An isoleucine near the end of a helix offers a binder both a hydrophobic side chain and a backbone hydrogen bond. It belongs to the target, an FMN-binding domain protein from Fusobacteriaceae. All structures here are modeled, so every effect on binding is a prediction.

Target sequence: MRKIDKIRRLGVVLFICSGIFTGFYEMATVLPEFKGKGQGFSGEVSVKVSMSGDEIKNIMVTSHGDTPEIAQMAIDNIIPEIIITQSIEVDDIGGATYTSRGIKEAVGNAIEKSKLL

Starting minibinder: WLLRAFRRGYERRYRRYARIIDSPEELIAALRFNIRILRRLIRRLRRRLRRLRRRRRGGGSRRRRRMIRRIERAIHELQRMIRMLRRFEREALA

Predicted complex (target, then binder):
């Protein structure tokens, strides 16, 4: 198997991994979405946070500037823990500290916007 | 509830990929990678659960108990996800 084929197939692996905790498309109700931004390793991290009252229902990372593998590792652990625990006070992912912090900053930014309503 | 929806969505996407990809080794690698992610998340949640169970604040007892149950249910659903991925791995190996 050529290395180039594995790199192109890395996109498929990342899709499968991200599919565990992203891309929930059956939002039958219109939930308020709030955009947030934070600083990652190489660039800005942007998220959309869906809220029902003060409960976090979903978090989608819409953009980041980090390497895909590192970013995906942080996304797949940080996002679900935030949603499960309803708190951005979760530990960073070892080896992806800046990405973890960028995500938490972006989510916190979005949550603060939801409170200004 | 949300984790159940993610599990069902993943199953649907996996079955689409299994029909398209003609290399089971890449499917098995992806499944094993996802199992590692789920195990790490369970470890993180168990650590959080231990911290919650050790707290002695009387004023937050009802909210603490609700969070404990929420995390326990989440771990249960994550374990179901791992069992599903193990089943897919066995199918891909056959």
């Amino acid at each position: 198997m050529r290395k180039i084929d594995k790199i192109r197939r890395l996109g498929v692996v990342l899709f499968i991994c991200s599919g565990i905790f992203t891309g929930f498309y059956e939002m039958a109700t219109v939930l308020p979405e709030f955009k947030g931004k934070g600083q990652g390793f190489s660039g800005e991290v942007s998220v959309k946070v869906s809220m029902s009252g003060d409960e976090i229902k979903n978090i989608m990372v819409t953009s980041h500037g980090d390497t895909p593998e590192i970013a995906q590792m942080a996304i797949d652990n940080i996002i679900p823990e935030i949603i499960i625990t309803q708190s951005i006070e979760v530990d960073d992912i070892g080896g992806a500290t800046y990405t973890s912090r960028g995500i938490k900053e972006a989510v916190g930014n979005a949550i603060e916007k939801s409170k200004l309503l | 509830w949300l984790l159940r929806a993610f599990r069902r969505g993943y199953e649907r996407r996996y079955r689409r990929y299994a029909r398209i990809i003609d290399s089971p080794e890449e499917l098995i690698a992806a499944l094993r990678f996802n199992i590692r992610i789920l195990r790490r998340l369970i470890r993180r949640l168990r650590r959080r659960l231990r911290r919650l169970r050790r707290r002695r604040r009387g004023g937050g007892s009802r909210r603490r108990r609700r969070m404990i149950r929420r995390i326990e249910r989440a771990i249960h659903e994550l374990q179901r996800m791992i069992r599903m991925l193990r089943r897919f791995e066995r199918e891909a190996l056959a």

That isoleucine is the target's I84, and binder helices 2 and 3 meet around it. Helix 1 lies along the target's stretch from V12 to F24. Each trial changes the parent, meaning the best design so far.

## Trial 1: F33Y+R48K

The predicted effect of F33Y+R48K on binding is positive. Both positions are on binder helix 2. Y33 keeps the phenylalanine's contact with the target's C17 and adds a hydrogen bond to its D76. K48 stays against the target's T85 but trades the arginine's salt bridge with E81 for a hydrogen bond to the E89 backbone. Either new bond could explain the gain, and this variant becomes the parent.

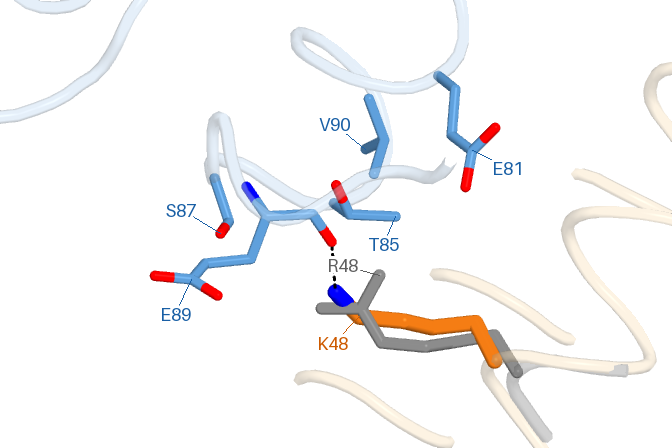
R48K near the target's E81, T85 and E89, with the old side chain in gray, the new one in orange and target residues in blue. These views use one predicted model apiece and draw its polar contacts as dashes; the discussion ignores those that don't recur across predictions.

## Trial 2: R44Q

The R44Q variant is expected to lose affinity for the target. From helix 2, the arginine forms a salt bridge with the target's E81, hydrogen-bonds to the D91 backbone and touches I93. Glutamine, shorter and uncharged, only rests against E81. This acidic patch seems to call for both reach and positive charge, so R44 stays.

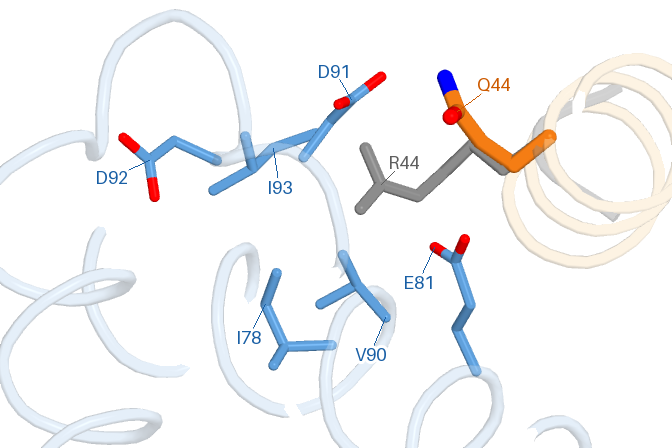
R44Q among the target's E81, D91 and I93.

## Trial 3: N34L

The N34L variant's modeled engagement with the target likely fades sharply. In the parent, this helix 2 asparagine lies against the target's I16 and hydrogen-bonds to its backbone. Leucine touches I16 and C17 but has no polar group to make that bond, and the binder settles differently. Hydrophobic contact appears to be a poor substitute here.

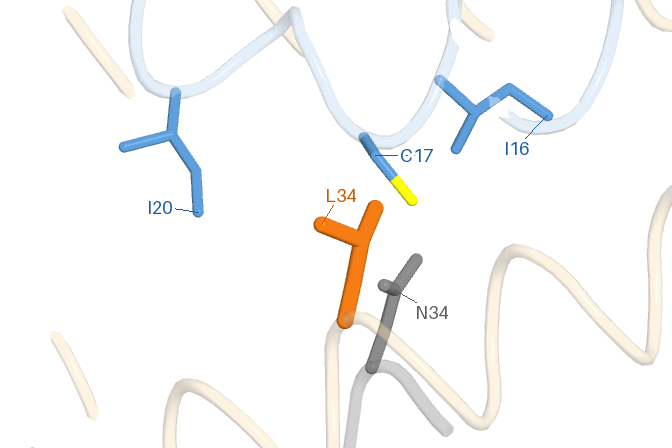
N34L beside the target's I16, C17 and I20.

## Trial 4: E26M

The computed effect of E26M on binding is neutral. The glutamate, early in helix 2, pairs with the target's R9, whereas methionine gives up the salt bridge and just grazes the target's I16. The ion pair may be worth little, or small rearrangements elsewhere may offset its loss. The parent keeps E26.

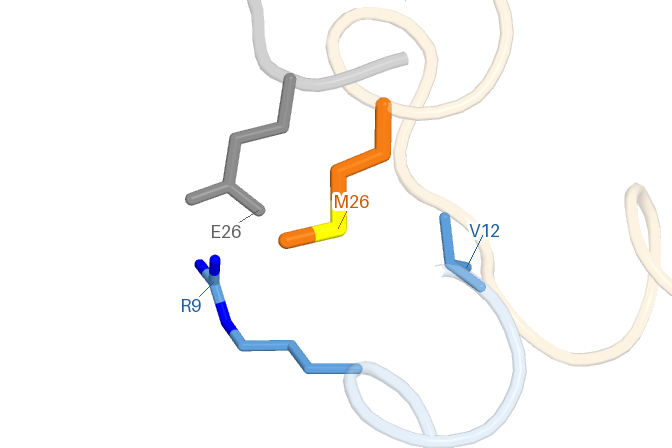
E26M near the target's R9 and V12.

## Trial 5: I20Y

The I20Y variant is predicted to keep roughly the parent's affinity. The binder's I20, late in helix 1, only brushes the target's R8, and tyrosine finds no lasting partner. With little contact to lose and none gained at this position, the parent stands.

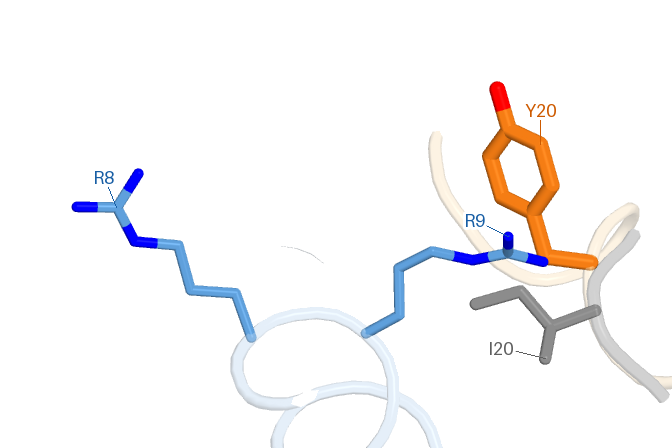
The binder's I20Y change near the target's R8 and R9.

## Trial 6: N34A

In the model, the N34A variant's engagement with the target likely falls steeply. Alanine loses the hydrogen bond to the target's I16 backbone and hardly reaches that residue, while a few other contacts lapse too. Both a small and a large nonpolar replacement now fare badly, which points to the asparagine's amide as the useful feature.

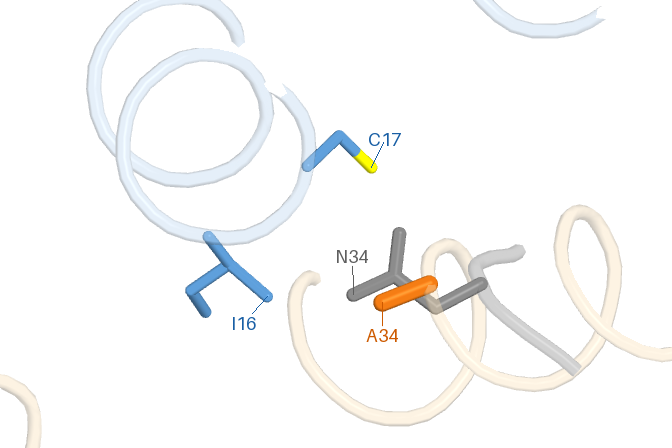
N34A next to the target's I16 and C17.

## Trial 7: A5W+L41Y

The predicted effect of A5W+L41Y on binding is strongly negative. In the parent, A5 on helix 1 skims the target's F24, and L41 on helix 2 sits against the target's P80 and E81. The variant cannot be placed reliably on the target, so its contacts are unknown. Tyrosine may crowd the leucine's site, but the tryptophan could equally be responsible.

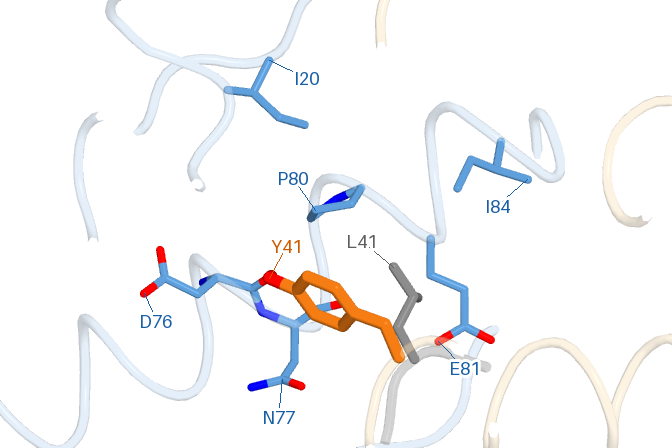
L41Y with the target's P80, E81 and I84.

## Trial 8: A5R+Y33F

The A5R+Y33F variant is expected to lose much of the parent's affinity. Arginine at binder position 5 makes no stable contact. Restoring phenylalanine at 33 preserves the contact with the target's C17 but removes the hydrogen bond to its D76. This fits a useful role for the tyrosine hydroxyl, though the arginine's share of the loss is unknown.

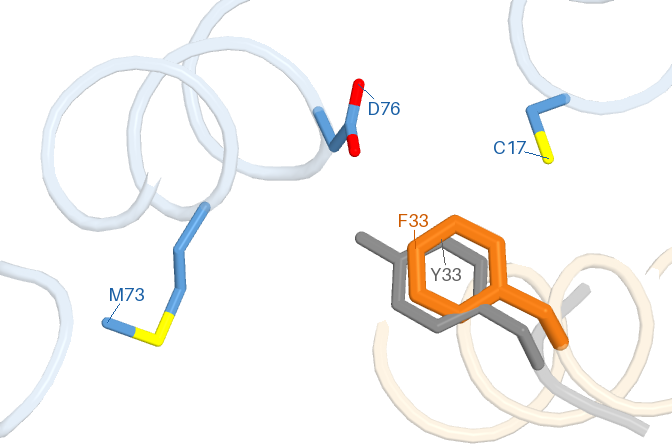
Y33F near the target's C17, M73 and D76.

## Trial 9: L41F+L45E

The L41F+L45E variant's computed engagement with the target likely weakens greatly. These leucines, a turn apart on helix 2, cover the target's P80, E81 and I84 in the parent. The variant yields no dependable complex. A ring at 41 may be too bulky, and glutamate at 45 would put a negative charge against hydrophobic I84 and near acidic E81. The two effects cannot be separated.

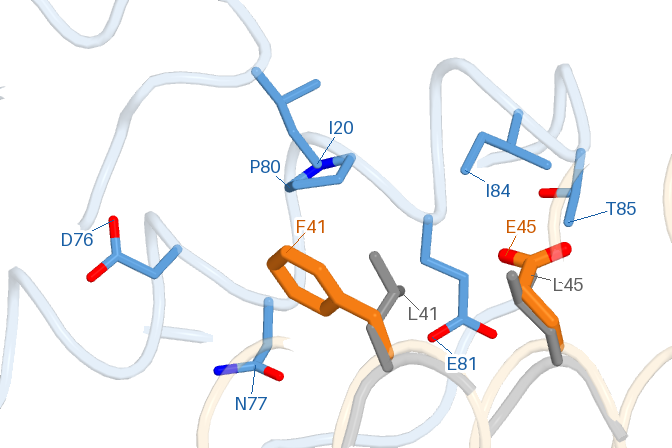
L41F+L45E laid onto the parent's pose, near the target's P80, E81 and I84.

## Trial 10: M67E

The modeled effect of M67E on binding is strongly negative. The methionine on helix 3 rests against the target's T85, which glutamate scarcely reaches. The binder's nearby R70 also loses its hydrogen bond to the target's I83 backbone. A carboxylate probably suits this spot poorly, since the end of a helix exposes partially negative carbonyl oxygens.

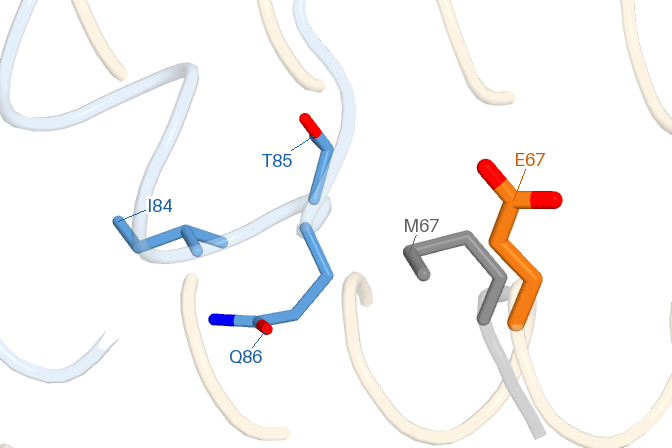
M67E beside the target's I84, T85 and Q86.

## Trial 11: R70Q

The R70Q variant is predicted to suffer a large loss of affinity. From helix 3, the arginine forms a salt bridge with the target's E55, hydrogen-bonds to the backbone of I83 and I84, and leans on I84. Glutamine retains only the bond to I84, and the binder moves. Arginine's long, charged side chain apparently caps the target helix and reaches the neighboring strand at once.

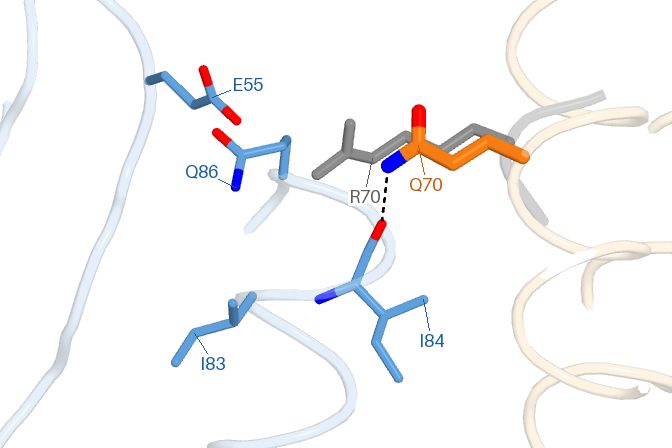
R70Q among the target's E55, I83 and I84.

## Trial 12: I20W

The I20W variant's predicted engagement with the target likely remains steady. Tryptophan at binder position 20 makes fuller contact with the target's R8 than isoleucine does, while the salt bridge from binder E26 to target R9 disappears. Neither aromatic tried here brings a net benefit, suggesting a peripheral position, and isoleucine stays.

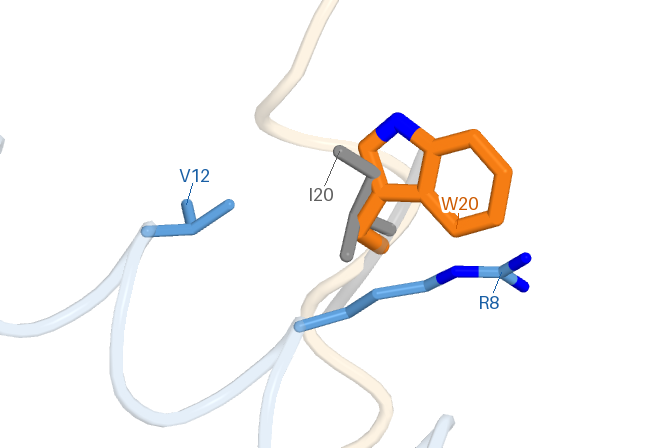
The binder's I20W change near the target's R8 and V12.

## Trial 13: I37N

The computed effect of I37N on binding is neutral. The isoleucine on helix 2 lies against the target's D76, and asparagine makes only glancing contact with D76 and N77. A hydrophobic group against this polar surface may have contributed little to begin with. The parent is unchanged.

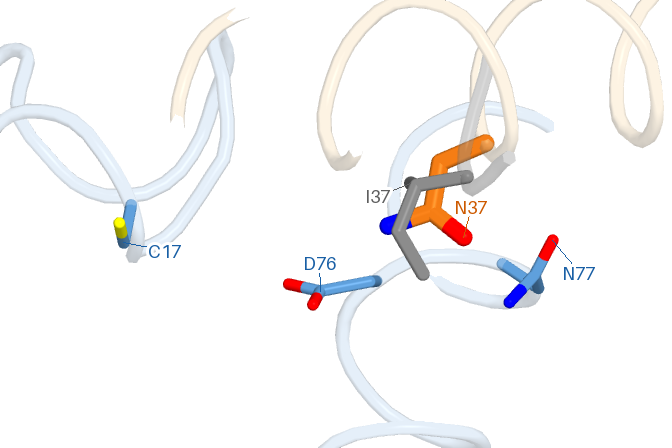
I37N facing the target's D76 and N77.

## Trial 14: R13Y

The R13Y variant is expected to hold about the parent's affinity. The helix 1 arginine lies against the target's F15, whereas tyrosine meets the target's L10 as the binder repositions. The binder's F6 also swaps the target's G19 and I20 for L14. This part of the interface seems to allow comparable arrangements, and R13 is retained.

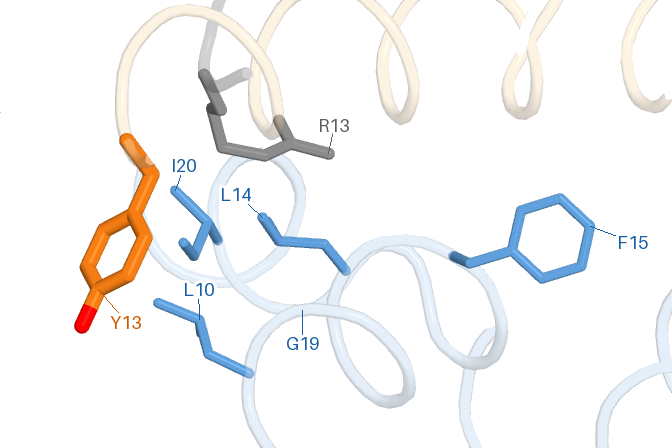
R13Y near the target's L10, L14 and F15.

## Trial 15: A74G

The A74G variant's modeled engagement with the target likely fades. Alanine's methyl group on helix 3 fits against the target's I84, and glycine leaves only a faint contact. Glycine also tends to destabilize helices, so lost packing and a looser helix could both contribute. New contacts elsewhere do not make up the difference.

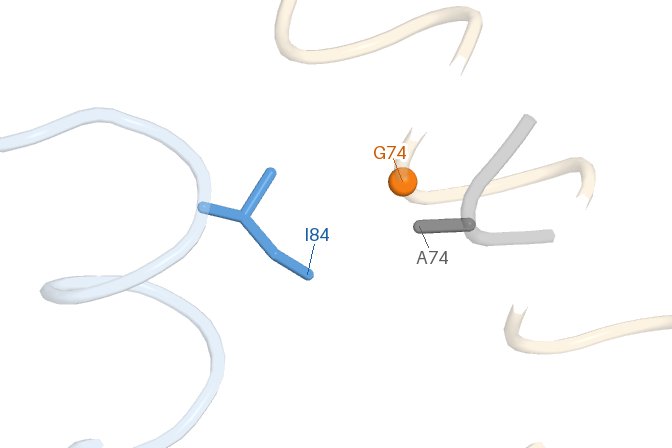
A74G opposite the target's I84.

## Trial 16: A5P

The predicted effect of A5P on binding is positive. Where alanine skims the target's F24, proline rests against its Y25. The binder's F6 leaves the target's G19 and I20 for N58 and I83, and binder L2 also reaches I83. Proline is often tolerated in the first turn of a helix, and the gain may come from its ring contact, the rearrangement around it, or both. The change is kept.

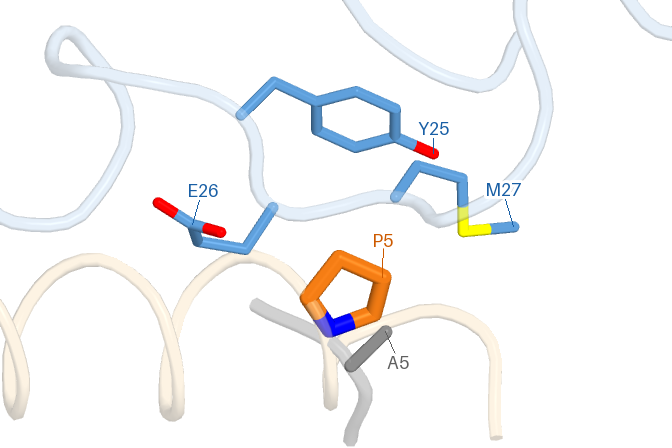
A5P near the target's Y25, E26 and M27, with the old binder laid onto the new pose.

## The resulting design

The best design overall carries A5P+F33Y+R48K. It is predicted to bind far better than the starting design, and its interface is modeled with confidence.

Final sequence: WLLRPFRRGYERRYRRYARIIDSPEELIAALRYNIRILRRLIRRLRRKLRRLRRRRRGGGSRRRRRMIRRIERAIHELQRMIRMLRRFEREALA

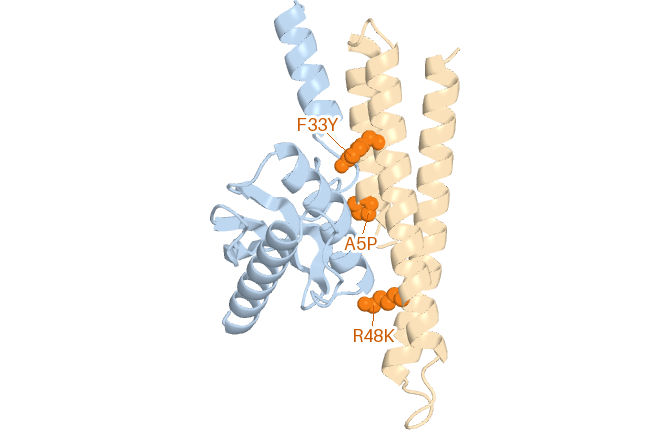
The final complex, with the target in pale blue, the binder in pale orange and side chains that differ from the start as orange spheres.

## What this target wants

The predictions favor a close fit around the target's I84 and T85. On binder helix 3, that means arginine at 70 for the target's backbone and E55, methionine rather than glutamate at 67, and alanine rather than glycine at 74.

On helix 2, they favor asparagine at 34 to bond with the target's backbone, at I20 in the final model, and arginine at 44 for the target's E81 and D91. Tyrosine at 33 and lysine at 48 are favored as a pair. Leucines at 41 and 45 are the safer choice, although their replacements are only tested in combination. On helix 1, proline at 5 is preferred, with the binder's F6 nestled among the target's F21, Y25, N58 and I83.

Binder positions 13, 20, 26 and 37 accept the substitutions tried with little predicted effect. The changes to avoid are nonpolar residues at 34, trading either key arginine for glutamine, and acidic side chains beside the target's I84 and T85.